A surface that mixes charged, amide and nonpolar groups poses a chemical problem: a binder must cover the nonpolar parts without leaving buried polar groups unpaired. The target here was a putative pterin-4-alpha-carbinolamine dehydratase from Flavobacteriales, and the binder a 126-residue nanobody. Nothing was measured in a laboratory; structures and outcomes alike came from computational prediction.

Target sequence: MISNKKCIPCQGGIPPLKNKEINLLMKQLEVGWGVYESKEIRKEYLFTKYTDAIIFTNKIAELSEKESHHPFIHIDYKKVTIILFTHKINGLHENDFILASKCDLIFKSLTKNSE

Starting nanobody: QVQLQESGGGLVQAGGSLRLSCAASERDSRIGSAGWFRQGPGKEREFAAAINLRGDHTYYADSVKGRFTISRDNDKNTVYLQMNSLKPDDTAVYYCAAVNYQVSFDSDFEEMIDYWGQGTQVTVSS

Numbering runs sequentially along each chain and follows no antibody scheme. Mutations were always in the binder, and the residues they contacted belong to the target. Each design was built on and compared with the best design so far, replacing it only when predicted to improve on it.

The first design changed D to G at position 108 and M to F at position 112, both in the CDR3 loop of a nanobody that had no reliable placement on the target. What the pair produced was far tighter predicted binding, and both were kept. F112 lay against helix residues N19, I22 and N23 and strand residue V35, its backbone hydrogen-bonding to N23, while G108 grazed N19. The ring plausibly anchored the loop, although glycine may also have helped.

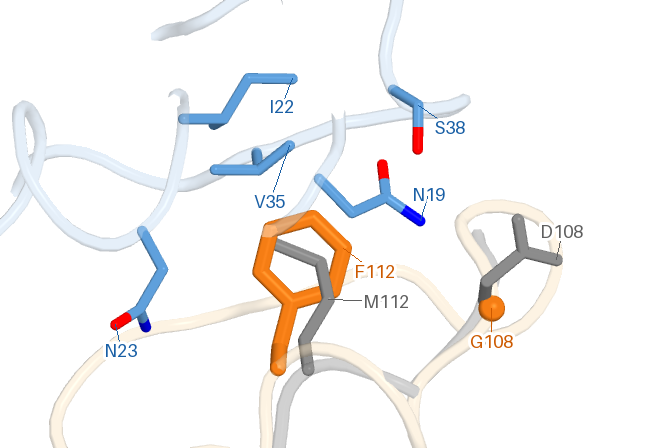
M to F at 112 and D to G at 108 near target N19, I22, N23 and V35, with old side chains gray, new ones orange and target residues blue. The close-ups each come from a single predicted structure, whose polar contacts are dashed; some don't hold up in repeat predictions, and the text doesn't count them.

Next came V to I at position 103, E to S at 111, F to Q at 112 and D to Q at 114. Besides the F112 contacts, V103 had brushed V35, E111 had hydrogen-bonded to N19, and D114 had paired with N23 and formed a salt bridge with K27. Bearing these substitutions, the binder was predicted to bind far less strongly. No credible complex remained, perhaps because the ring and both acids went together.

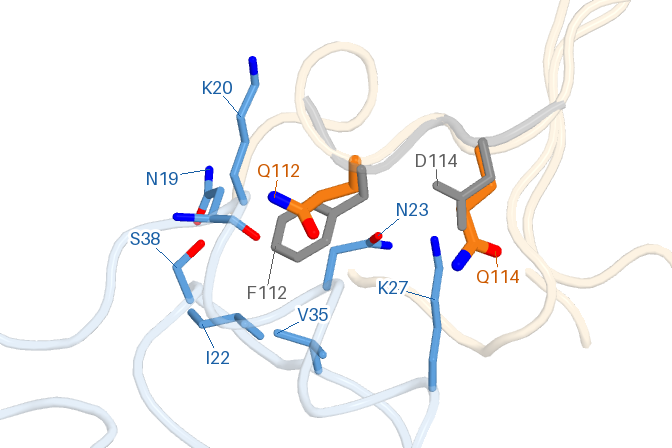
F to Q at 112 and D to Q at 114, overlaid on the earlier pose near target I22, N23 and K27.

Another design changed Q to V at position 102 and F to M at 109. Q102 had paired backbones with V35 and rested on Y36; F109 had no lasting contact. Predicted binding went up, and both were retained. V102 preserved those contacts, M109 reached N23, and the pose shifted, separating binder Y101 and S104 from the target strand. Valine's preference for extended backbones may have contributed.

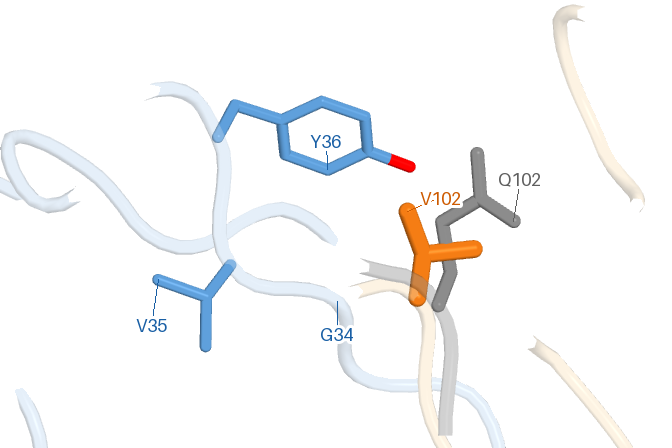
Q to V at 102 beside target G34, V35 and Y36.

E to D at position 111, then salt-bridged to K20, was combined with I to M at 113, which had no steady partner. With these mutations, affinity was expected to increase, and both carried forward. D111 lay against N19 and K20, while M113 stayed clear. The pose moved again: M109 left N23, but Y101 and S104 regained the strand, which may have outweighed the lost salt bridge.

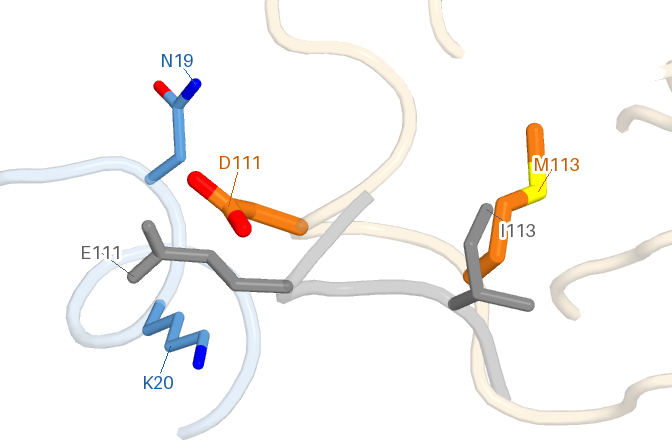
E to D at 111 and I to M at 113 near target N19 and K20, with the old binder overlaid on the new pose.

The following design changed S to N at position 104 and D to N at 114. S104 had paired backbones with V35 and touched Y36, and D114 had held N23 and K27. The predicted verdict was a loss. N104 added contacts with E37, and N114 kept the hydrogen bond to N23 but lost the salt bridge. Since the amide resembles aspartate in shape, the missing charge was the likelier cause.

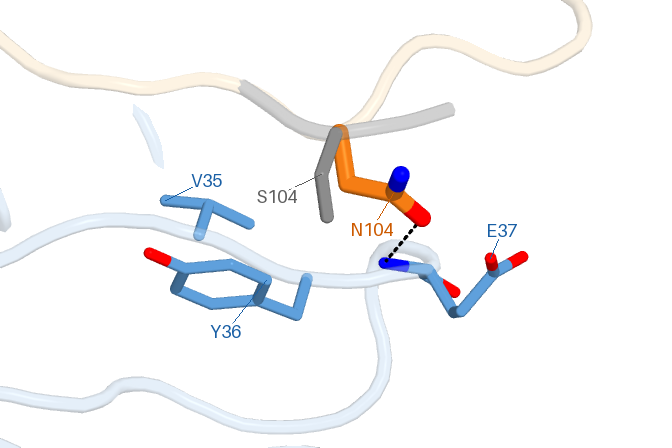
S to N at 104 beside target V35, Y36 and E37.

D to K at position 111 and D to Y at 114 replaced the acids lying against N19 and K20 and against N23 and K27, respectively. The result was far weaker predicted binding, with no dependable pose. Lysine probably faced repulsion from K20, and tyrosine could not supply a countercharge for K27.

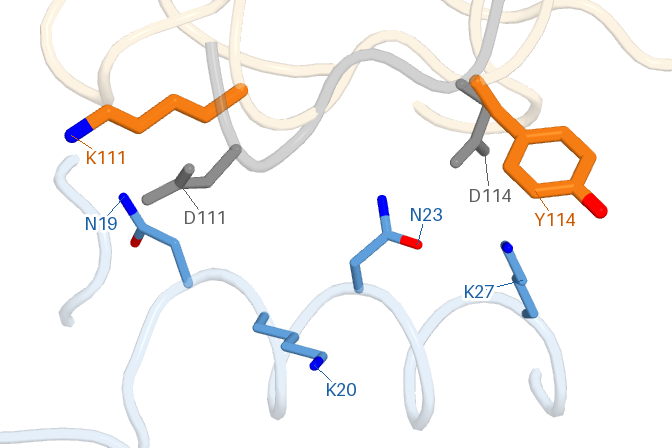
D to K at 111 and D to Y at 114 near target N19, K20, N23 and K27.

One design combined F to D at position 105, which had touched E37, with D to E at 111, F to A at 112 and D to Y at 114, all three facing the helix. So altered, the binder was predicted to hold the target far less strongly and could not be placed reliably. Glutamate at 111 had been accommodated before, making the lost ring at 112 and lost charge at 114 stronger suspects.

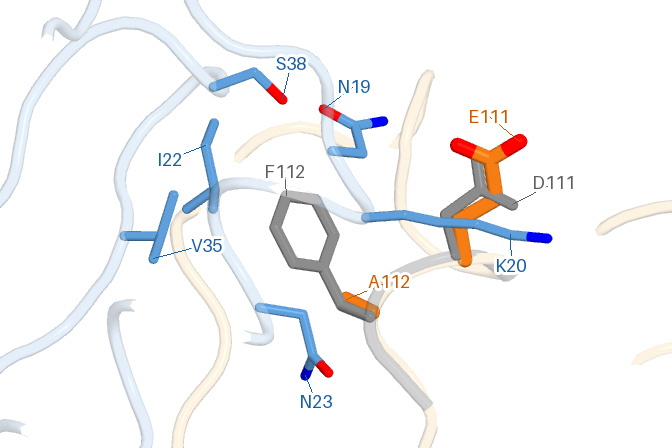
F to A at 112 and D to E at 111, overlaid on the earlier pose near target N19, K20 and I22.

The next mutations were S to T at position 33 in CDR1, G to D at 55 and H to T at 57 in CDR2, and D to S at 106 in CDR3. None of these residues had consistently touched the target. Predicted binding rose, and all four were adopted. The replacements made no steady contacts either, although binder F105 now reached V35 and Y36. Any benefit was presumably indirect.

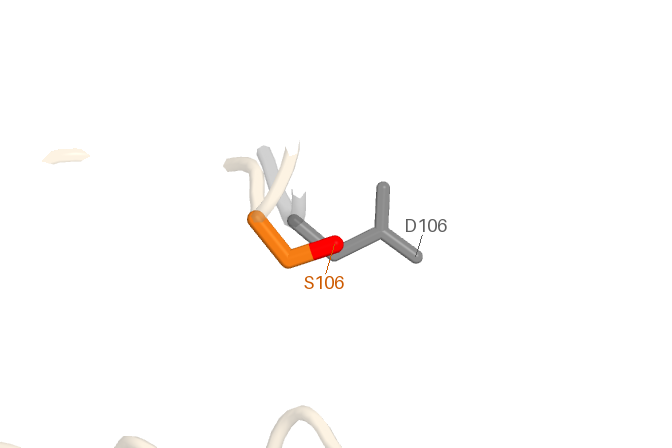
D to S at 106, with no target residue close enough to be drawn.

S to I at position 104 was then paired with G to Y at 108. S104 had lain along V35 and Y36, and the G108 backbone had hydrogen-bonded to N19. In this case affinity was expected to fall steeply. I104 kept the strand pairing and extended it to E37, but Y108 merely grazed N19, and F105 withdrew from V35 and Y36. Larger side chains may have distorted the loop.

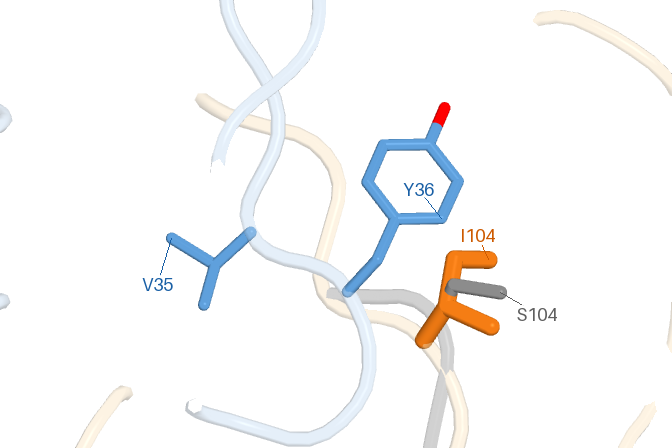
S to I at 104 beside target V35 and Y36.

Another design changed R to G at position 54, a CDR2 residue without lasting contacts, and F to Y at 105, which had covered V35, Y36 and E37. The computed verdict was neutral, and neither was kept. G54 made no contact and Y105 only skimmed E37, suggesting that the packing at 105 was dispensable.

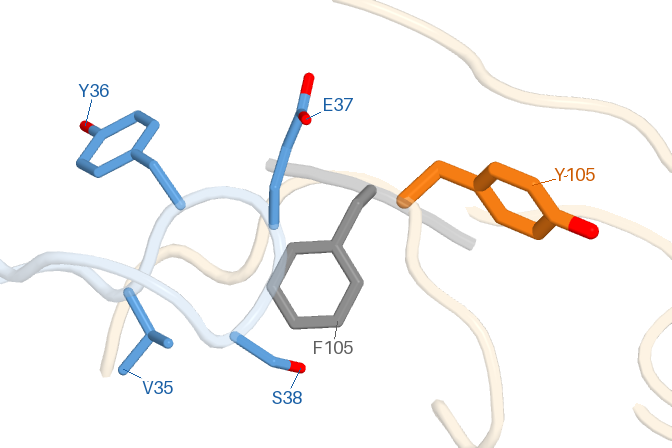
F to Y at 105 near target V35, Y36, E37 and S38.

The same F105 was changed in the design that followed, F to D at position 105, alongside R to K at 30, a CDR1 position with no steady partner. This left predicted binding essentially unaltered, and the best design so far stood. K30 stayed clear, while D105 hydrogen-bonded to S38 but sat near the like charge of E37. These effects may have cancelled, or the position may simply have mattered little.

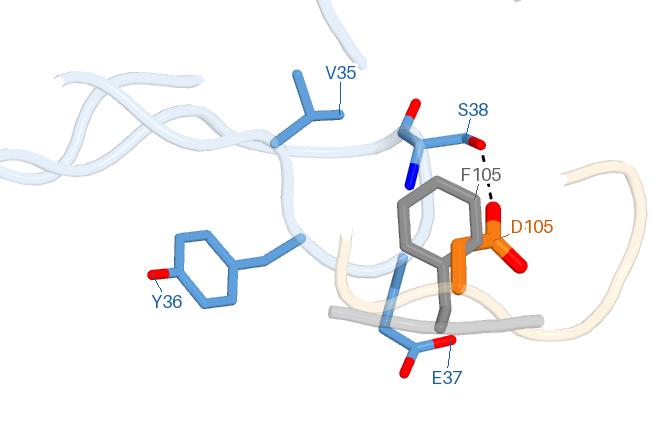
F to D at 105 near target V35, Y36, E37 and S38.

S to E at position 107, which had grazed N19, accompanied F to S at 112, which had covered N19, I22 and V35. With these substitutions, the binder was modelled as binding far less strongly. The backbones of E107 and S112 hydrogen-bonded to N19 and N23, respectively, but the packing of both 112 and F105 vanished. Serine was probably too small and polar to cover I22 and V35.

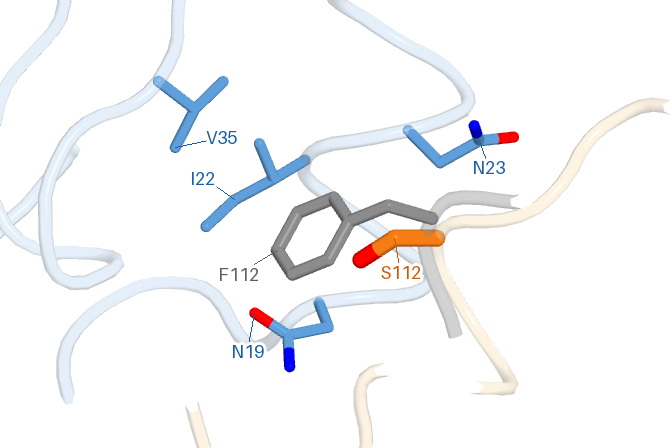
F to S at 112 near target N19, I22, N23 and V35.

A further design changed Y to W at position 101, F to M at 105, F to T at 112 and D to N at 114. Y101 had hydrogen-bonded to N23 and rested on M26 and V35, F105 had spanned V35 to E37, and F112 and D114 had gripped the helix. Predicted binding dropped sharply, leaving no trustworthy pose. With the ring at 112 and the salt bridge both removed, the effect of tryptophan could not be judged.

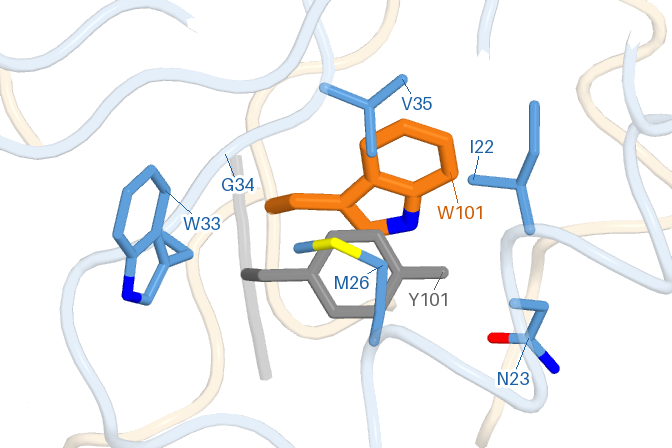
Y to W at 101, overlaid on the earlier pose near target N23, M26 and V35.

N to I at position 52 and D to G at 56, both in CDR2 and without steady contacts, were joined by F to Y at 105 and S to P at 107. F105 had spanned V35 to E37, and S107 had brushed N19. Affinity was expected to increase, and all four carried forward. I52 and G56 stayed clear and Y105 skimmed E37. The P107 backbone hydrogen-bonded to N19, while binder S104 and S106 gained hydrogen bonds to E37 and S38, respectively. Because Y105 had appeared in a neutral design, stiffening of the loop by proline was a plausible explanation, though it was never isolated.

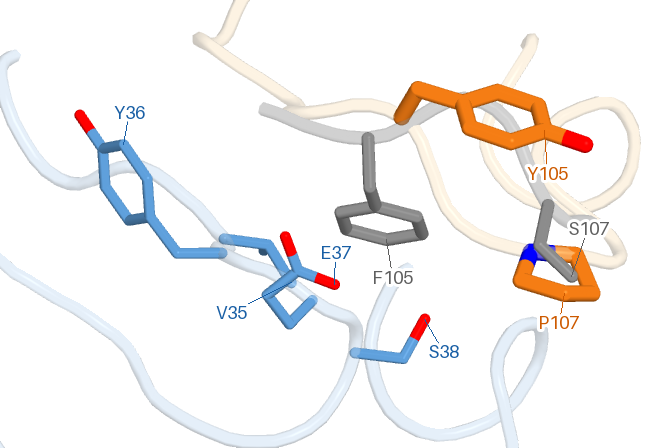
F to Y at 105 and S to P at 107, with target V35, Y36, E37 and S38.

Then came V to L at position 103, S to R at 104, S to N at 106 and F to G at 112. The first three had lined the stretch from V35 to S38, and F112 had bridged helix and strand. The predicted verdict was a heavy loss. L103 packed against V35, R104 formed a salt bridge with E37, and N106 hydrogen-bonded to N19 and S38, but G112 kept only its backbone bond to N23. The added contacts apparently could not replace the ring.

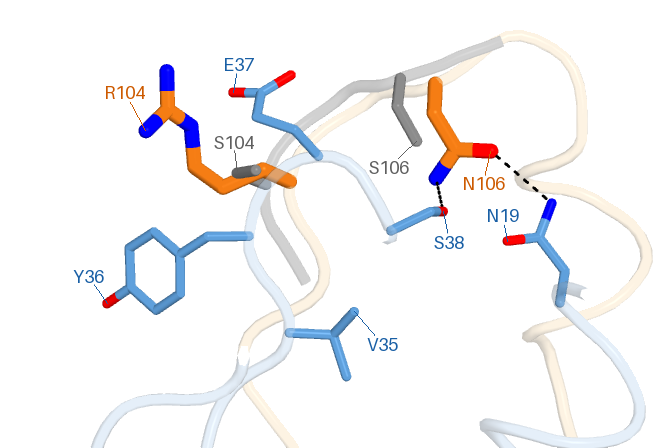
S to R at 104 and S to N at 106 near target N19, E37 and S38.

Y to V at position 101, which had engaged N23, M26 and V35, was combined with V to P at 103, which had grazed V35. These produced far weaker predicted binding and no convincing complex. Valine lacks the reach and hydroxyl of tyrosine, and proline may have disturbed the neighbouring backbone pairing.

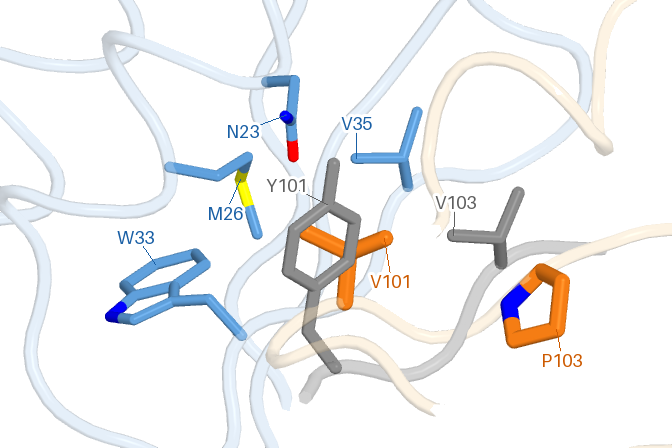
Y to V at 101 and V to P at 103 near target N23, M26 and V35.

Y to S at position 101 and D to R at 114 replaced two residues that had hydrogen-bonded to N23, the latter also pairing with K27. Carrying them, the binder was predicted to bind far less strongly and had no reliable placement. Serine probably left M26 uncovered, while arginine would have brought positive charge toward K27.

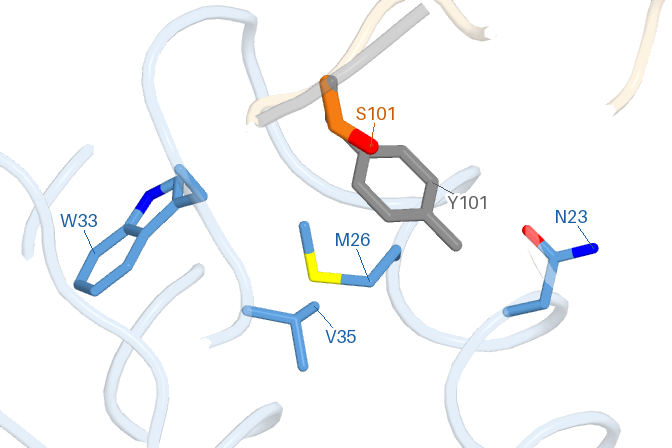
Y to S at 101 near target N23, M26, W33 and V35.

Another design changed Y to D at position 101, S to D at 106, D to I at 111 and F to Y at 112. Y101 and F112 had both touched helix and strand, S106 had met E37 and S38, and D111 had lain against N19 and K20. Predicted binding fell steeply, and no credible pose survived. Acids near nonpolar M26 and acidic E37 could each have been costly, as could the changes at 111 and 112.

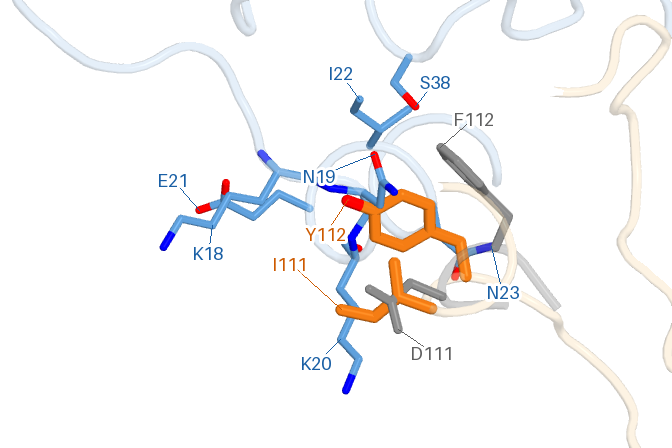
F to Y at 112 and D to I at 111, overlaid on the earlier pose near target N19, K20 and I22.

The best design overall was the one that introduced I52, G56, Y105 and P107. It had a confidently modelled interface and far stronger predicted binding than the starting nanobody.

Final nanobody: QVQLQESGGGLVQAGGSLRLSCAASERDSRIGTAGWFRQGPGKEREFAAAIILRDGTTYYADSVKGRFTISRDNDKNTVYLQMNSLKPDDTAVYYCAAVNYVVSYSPGMEDFMDYWGQGTQVTVSS

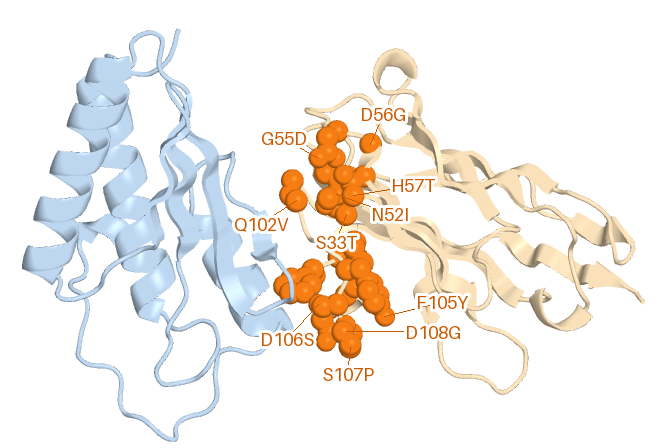
The final complex, with the target pale blue, the binder pale orange and side chains differing from the start as orange spheres.

The predictions favored a CDR3 spanning the target's helix and adjacent strand. They favored phenylalanine at binder position 112, covering N19, I22 and V35; tyrosine at 101, covering M26 and V35 while hydrogen-bonding to N23; and aspartate at 114, pairing with N23 and K27. Valine at 102 and serine at 104 suited backbone pairing with V35. Serine at 106 met S38, proline at 107 and glycine at 108 presented backbone to N19, and aspartate at 111 lay beside K20. Position 105 tolerated quite different side chains.

The predictions argued against replacing either ring at 101 or 112, removing the charge at 114, placing positive residues opposite the target's lysines, or adding bulk at 104 and 108. Since every design carried several mutations, these preferences remained inferences, but extra contacts elsewhere never made up for losing the ring at 112 or the salt bridge to K27.